# Designing a minibinder for AP-1 complex subunit gamma-2

The target, from human AP-1 complex subunit gamma-2: GSSGSSGPPPAPIPDLKVFEREGVQLNLSFIRPPENPALLLITITATNFSEGDVTHFICQAAVPKSLQLQLQAPSGNTVPARGGLPITQLFRILNPNKAPLRLKLRLTYDHFHQSVQEIFEVNNLPVESWQ

The starting binder, 79 residues long: GEEEAEEKALELLEEMEITDENSEIELESIEYDEEENSWTVAFRVKDKDDDDDDDDYDYYYVVLLLNDGGVVQGIYYVR

Modelled complex:
């Protein structure tokens, strides 16, 4: 085989893992539709590789007043143990002035018969998500 | 109910620090939309760190949409 140098299409905005606790993870993926430059689509994906089910999962978010936020209904509220079907949920963020993206998340769920609540600001958001 | 929707909306504002701690927050309205099965809770927000006497003109609204379970599904800012 000869050496080829064709590159793939430009990579999409990189995913970001934003939370991990006892086998439960939250990952963000980002899409900027070219037809609407003010719109950012974030999909959260909650996965569970632990030995216990995650139930009553709720993800809430906040953005600063330079942005607007709408959350669509999640795919479910349970992530079964041992790599069960993940939860996904779409966030729609309007950012017409291309302000720097800031996102704060609140996660609540039951795991190993305990209530978990975590509140945190997402760090290292890709510049491609808001520029 | 209505009181629970207000409590959940205020809880989110405080826990997520959506408003500055110096801000005055006043409930403006609470409405339930039976078609969307959601609550709309609007707060009027004023900055408290302004030392002008007639600061009532400098405010904005934060509108939160909550589902039947009290989970915030939208945050909108209106001037």
């Amino acid at each position: 085989g000869s050496s080829g140098s064709s590159g793939p299409p430009p990579a999409p905005i990189p995913d970001l893992k934003v939370f991990e606790r006892e086998g439960v993870q939250l990952n963000l993926s980002f899409i900027r539709p070219p037809e609407n430059p003010a719109l950012l689509l974030i999909t959260i994906t909650a996965t569970n590789f632990s030995e216990g089910d995650v139930t009553h999962f709720i993800c809430q978010a906040a953005v600063p007043k330079s942005l607007q936020l709408q959350l669509q209904a999640p795919s479910g509220n349970t992530v079964p143990a041992r790599g069960g079907l993940p939860i996904t949920q779409l966030f729609r963020i309007l950012n017409p002035n291309k302000a720097p993206l800031r996102l704060k998340l609140r996660l609540t769920y039951d795991h190993f018969h305990q209530s978990v609540q975590e509140i945190f600001e997402v760090n290292n958001l890709p510049v491609e998500s808001w520029q | 109910g209505e009181e629970e929707a207000e409590e959940k909306a205020l809880e989110l504002l405080e826990e997520m620090e959506i408003t500055d701690e110096n801000s005055e927050i006043e409930l403006e309205s609470i409405e339930y939309d039976e078609e969307e099965n959601s609550w709309t809770v609007a707060f009027r927000v004023k900055d408290k760190d302004d030392d002008d006497d007639d600061d009532d003109y400098d405010y904005y609204y934060v509108v939160l949409l909550l589902n039947d379970g009290g989970v915030v599904q939208g945050i909108y800012y209106v001037r």

The site spans target strands carrying Ile58, Gln60 to Ala62, Gln68 to Leu71, Lys104 to Arg106 and Ile119, plus a loop containing Val63, Pro64 and Lys65. The binder's first helix faces Arg106, while its fourth strand pairs with the target's backbone at Leu69 and Leu71.

All structures and binding outcomes here are computed predictions, not measurements. Each variant is made from, and compared with, the template: the best design so far. Edits always refer to the binder.

## The loops and the paired strand

Ile18Arg, Val72Thr and Arg79Leu together are predicted to impair binding severely. No reliable pose emerges, so only the template's contacts offer clues. Removing Arg79 should ease repulsion from the target's Lys65, but Ile18Arg puts a charge where a hydrocarbon meets the target's Ala62, perhaps at greater cost.

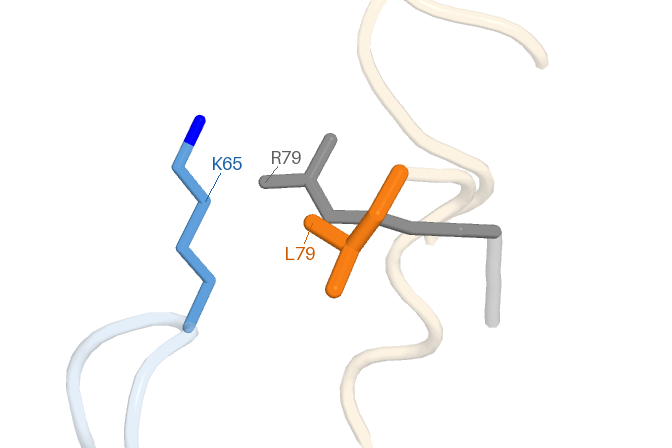
Arg79Leu near target Lys65, overlaid on the template's pose, with the old side chain gray, the new one orange and target residues blue. Only one of the repeated predictions is pictured each time, with dashes for its possible hydrogen bonds; the text follows the consensus of the predictions, so the two can differ.

With Glu15Met, Ile18Leu and Gln73Arg, predicted binding is far weaker, and the binder's placement is uncertain. Glu15 gives up its salt bridge to the target's Arg106, and Ile18 changes shape against Ala62. Gln73 bonds to the target's Leu71 through backbone, which arginine could in principle still do.

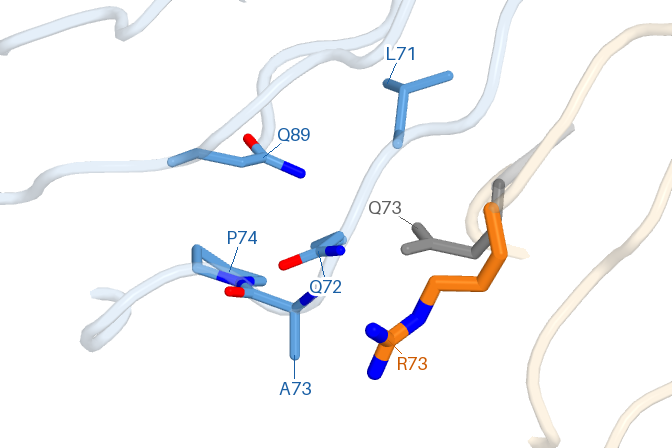
Gln73Arg with target Leu71, Gln72, Ala73, Pro74 and Gln89.

Combining Glu15Ser, Gln73Met and Ile75Arg is predicted to be very harmful. The model finds no convincing complex. Ile75 normally rests on the target's Ala62 while bonding to Leu69's backbone, and a long, charged arginine probably fits that nonpolar spot poorly.

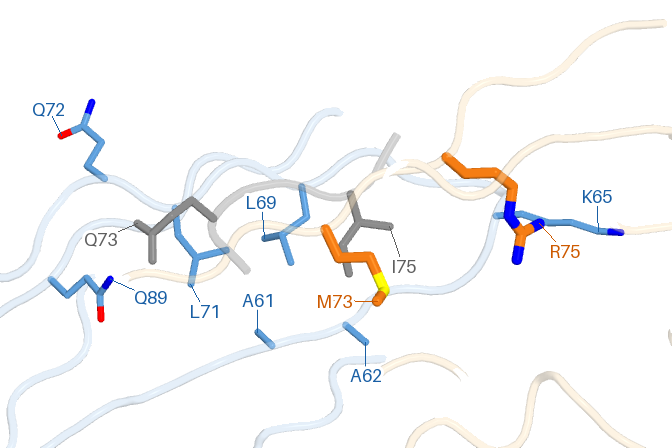
Ile75Arg and Gln73Met overlaid on the template's pose, near target Ala62, Leu69 and Leu71.

The pair Tyr77Leu and Arg79Ser is predicted to destabilize the complex greatly, leaving its geometry unresolved. Tyr77 lies against the target's Pro64 and Lys65 and hydrogen-bonds to Val63's backbone. Leucine offers neither a flat ring nor a polar tip.

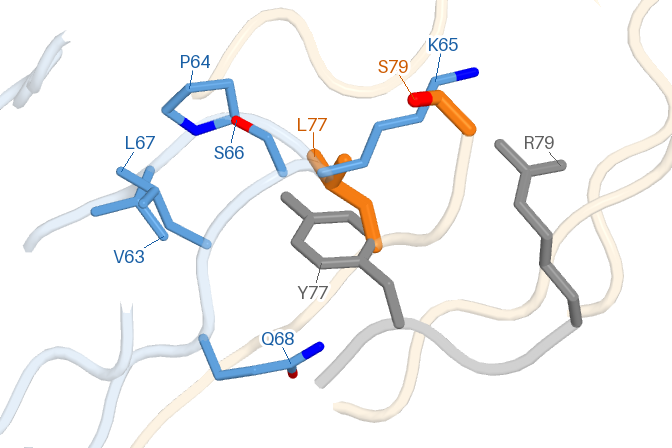
Tyr77Leu and Arg79Ser overlaid on the template's pose, beside target Val63 to Gln68.

## The helix and the strand's far end

Glu11Tyr, Glu17Tyr and Tyr60Gln make predicted binding much weaker, with no dependable pose. They remove salt bridges to the target's Arg106 and Lys104, along with a ring against Lys65. Any of these losses could matter.

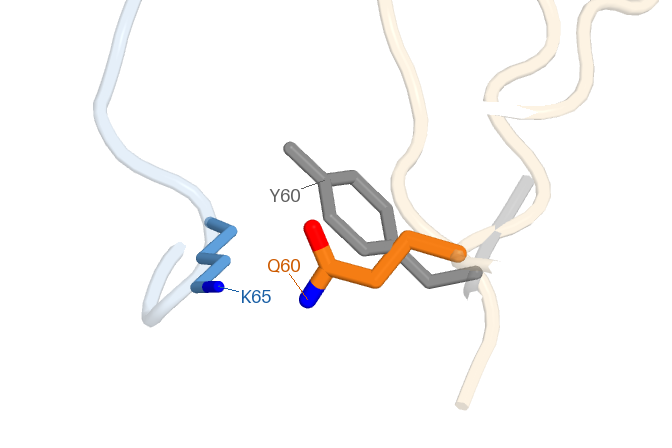
Tyr60Gln overlaid on the template's pose, next to target Lys65.

A variant carrying Glu15Leu, Ile18Val and Arg79Leu is predicted to impair binding sharply. Its docking is unsettled. Valine shortens the side chain reaching the target's Ala62, and leucine cannot form a salt bridge with Arg106, but their effects cannot be separated.

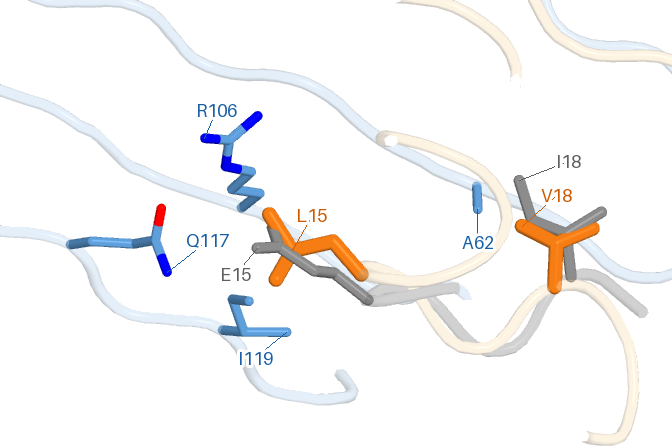
Glu15Leu and Ile18Val with target Ala62, Arg106, Gln117 and Ile119.

Gln73Ile with Tyr77His is predicted to be harmless, though no improvement, so the starting design remains the template. Ile73 keeps the backbone bond to the target's Leu71. His77 loses the bond to Val63 but still covers Pro64 and Lys65, suggesting that the ring matters more than the hydroxyl.

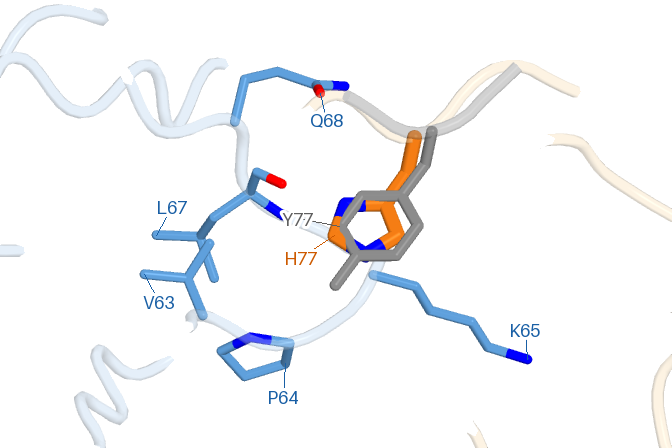
Tyr77His with target Val63, Pro64, Lys65, Leu67 and Gln68.

Together, Glu15Arg, Glu17Leu and Ile75Leu are predicted to be strongly harmful. No trustworthy pose remains. Arg15 would face the target's like-charged Arg106, and Leu17 cannot neutralize Lys104. These changes seem more disruptive than reshaping the hydrocarbon at position 75.

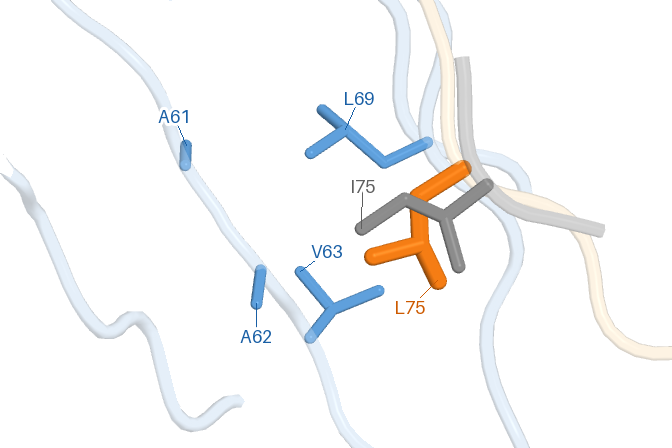
Ile75Leu with target Ala61, Ala62, Val63 and Leu69.

## The surface around the target's Ala62

Met16Phe and Tyr76Lys are predicted to stabilize the complex greatly, and this variant becomes the template. Phe16 retains methionine's contacts with the target's Ala61, Ala62 and Lys104 to Arg106, reaches Gln60 and Ile119, and gains a backbone hydrogen bond to Lys104. Lys76 settles against the target's Gln68, which tyrosine only grazed.

Nearby, the binder's Val72 gains contact with Gln60 as Leu12 loses it, and Glu15 now also packs against Arg106. Fuller coverage plausibly helps, although neither edit is tested alone.

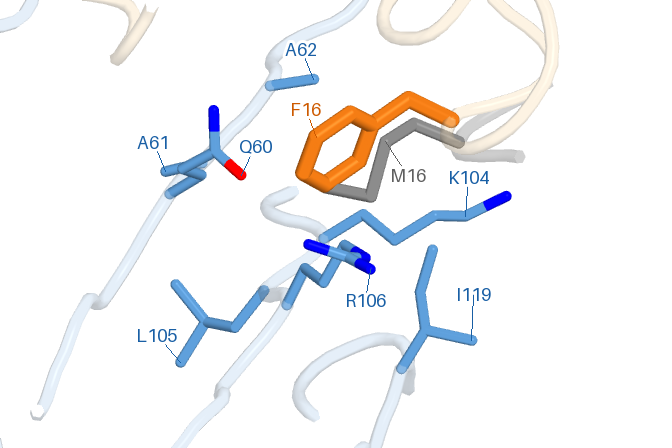
Met16Phe with target Gln60 to Ala62, Lys104 to Arg106 and Ile119.

With Phe16Met, Glu17Ile and Tyr77Leu, predicted binding is far weaker. The binder has no well-defined position. Methionine supported a pose in the starting design, so suspicion falls more on losing the salt bridge to the target's Lys104 and the ring against Pro64.

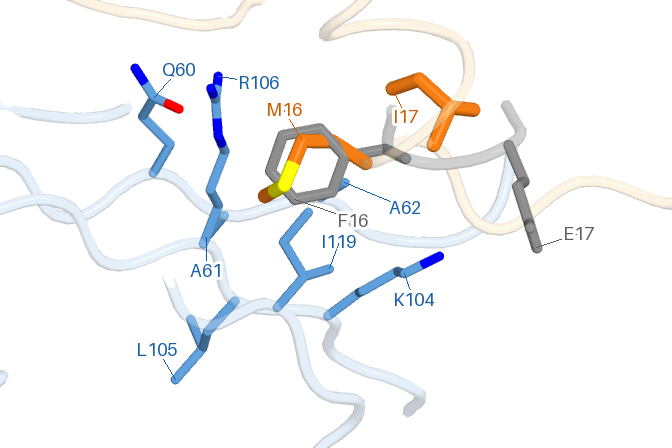
Phe16Met and Glu17Ile with target Gln60 to Ala62, Lys104 to Arg106 and Ile119.

Val71Glu plus Ile75Ala is predicted to destabilize the complex severely, and no credible arrangement is found. Glutamate brings charge to valine's contact with the target's Ile58 and Gln60. Alanine is probably too short to cover Ala62 and Leu69 as isoleucine does.

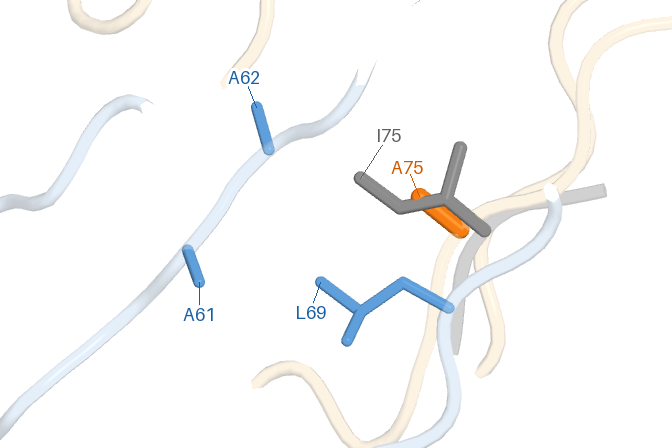
Ile75Ala with target Ala61, Ala62 and Leu69.

Glu15Leu, Val72Leu and Ile75Leu are predicted to be helpful, giving a new template. Leu15 gives up the salt bridge but packs against the target's Arg106 and Ile119, the latter no longer touched by Phe16. Leu72 reaches the target's Leu71 as well as Gln60. Leu75 loses its packing against Leu69 but keeps the backbone bond and the Ala62 contact. The binder's Asp47 also pairs with Lys65.

Glu15Leu and Ile75Leu each appeared earlier in a much poorer variant. Their accompanying edits, or the different template, presumably explain the contrast.

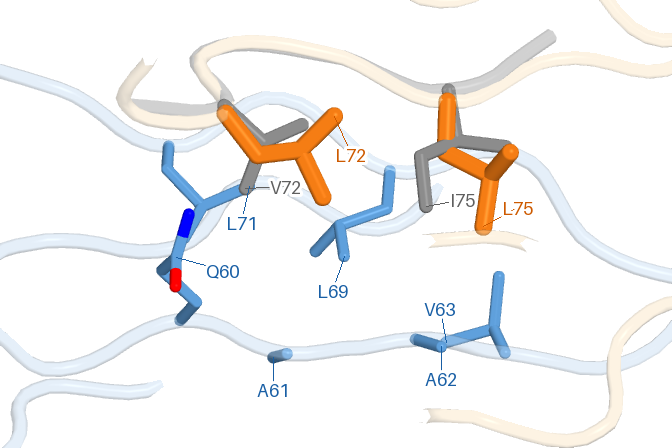
Ile75Leu and Val72Leu with target Gln60 to Val63, Leu69 and Leu71.

## Around the target's Lys65 and beyond

Phe16Leu, Ser23Glu and Gly69Asp are predicted to improve binding, and all pass into the template. Glu23 forms a salt bridge with the target's Lys65, replacing the one from Asp47, where serine had no steady contact. The smaller Leu16 still touches the target's Ala61, Ala62, Lys104 and Arg106, but loses Gln60, Leu105 and the backbone bond. Asp69 makes no lasting contact. The new charge pairing may contribute, but it is not isolated.

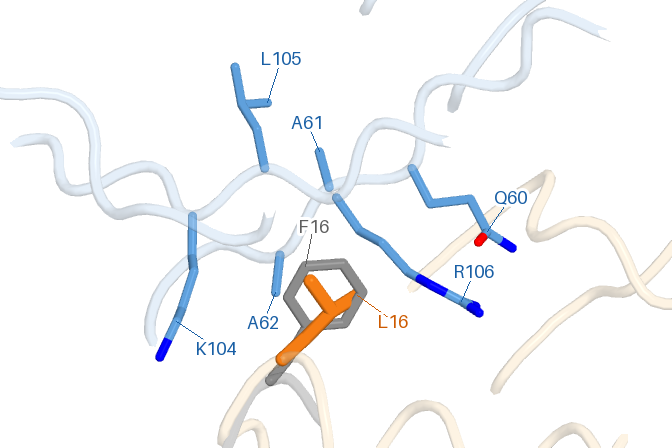
Phe16Leu with target Gln60 to Ala62 and Lys104 to Arg106.

The combination of Glu17Met, Glu23Asp and Tyr77Leu is predicted to be very harmful, with no clear binding mode. Methionine cannot pair with the target's Lys104, the shorter aspartate may struggle to reach Lys65, and the ring against Pro64 disappears.

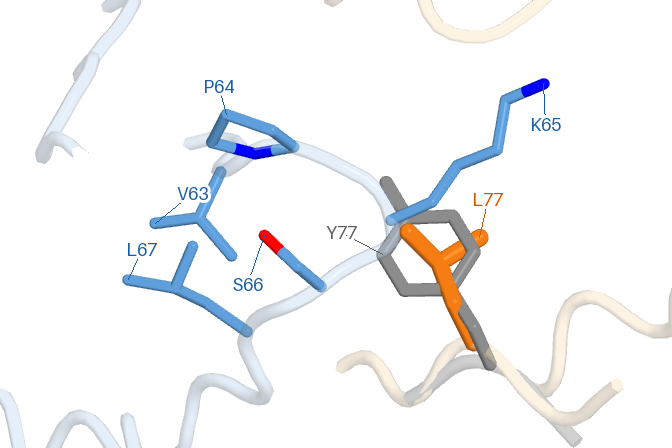
Tyr77Leu overlaid on the template's pose, beside target Val63 to Leu67.

Glu21Asp, Asn37Glu and Lys46Arg leave predicted binding essentially unchanged, and are not carried forward. None of these positions steadily contacts the target, before or after.

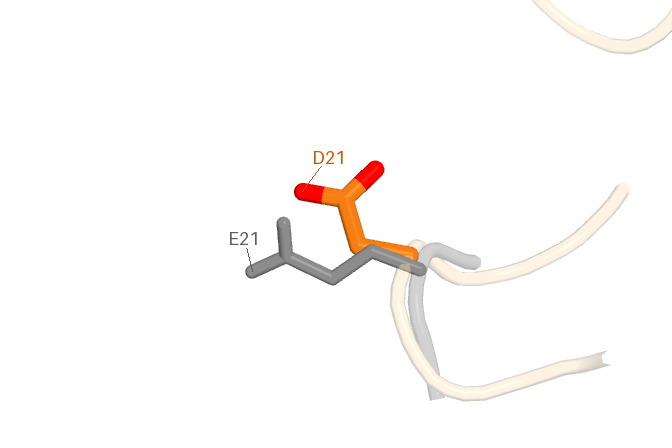
Glu21Asp, with no target residue near enough to draw.

Leu15Val, Glu23His and Tyr77Met are predicted to impair binding greatly. The pose cannot be pinned down. Valine may fall short of the target's Arg106 and Ile119, histidine removes the negative charge facing Lys65, and methionine replaces a ring with a flexible chain.

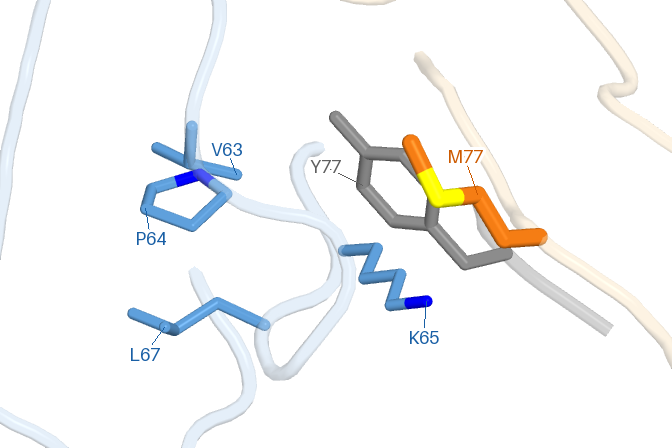
Tyr77Met with target Val63, Pro64, Lys65 and Leu67.

## What this target wants

The best design carries Glu15Leu, Met16Leu, Ser23Glu, Gly69Asp, Val72Leu, Ile75Leu and Tyr76Lys. Its predicted binding is far stronger than the starting design's, and its interface is confidently modeled.

Its sequence: GEEEAEEKALELLELLEITDENEEIELESIEYDEEENSWTVAFRVKDKDDDDDDDDYDYYYVVLLLNDDGVLQGLKYVR

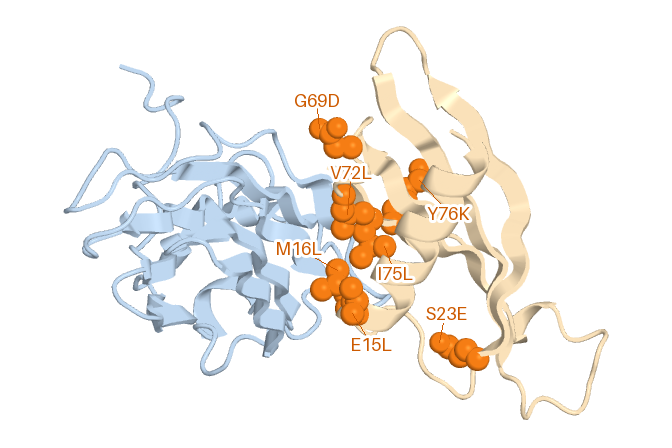
The whole complex, with the target pale blue, the binder pale orange and side chains that differ from the start as orange spheres.

The predictions favor a binder strand paired with the target's Leu69 and Leu71 through the backbone of positions 75 and 73, surrounded by nonpolar packing. Leu16, Ile18 and Leu75 cover the target's Ala62, Leu15 meets Arg106 and Ile119, Val71 meets Ile58, and Leu72 spans Gln60 and Leu71. Position 16 also accommodates phenylalanine, and the binder's Lys76 lies along Gln68.

They also favor glutamates at binder positions 17 and 23, facing the target's Lys104 and Lys65, and an aromatic ring at 77 against Pro64 and Lys65, with Tyr60 alongside.

The changes to avoid appear to be charge at binder positions 18, 71 or 75, arginine at 15, shorter side chains over Ala62, and loss of those glutamates or the ring at 77. Because every variant combines edits, these preferences remain inferences.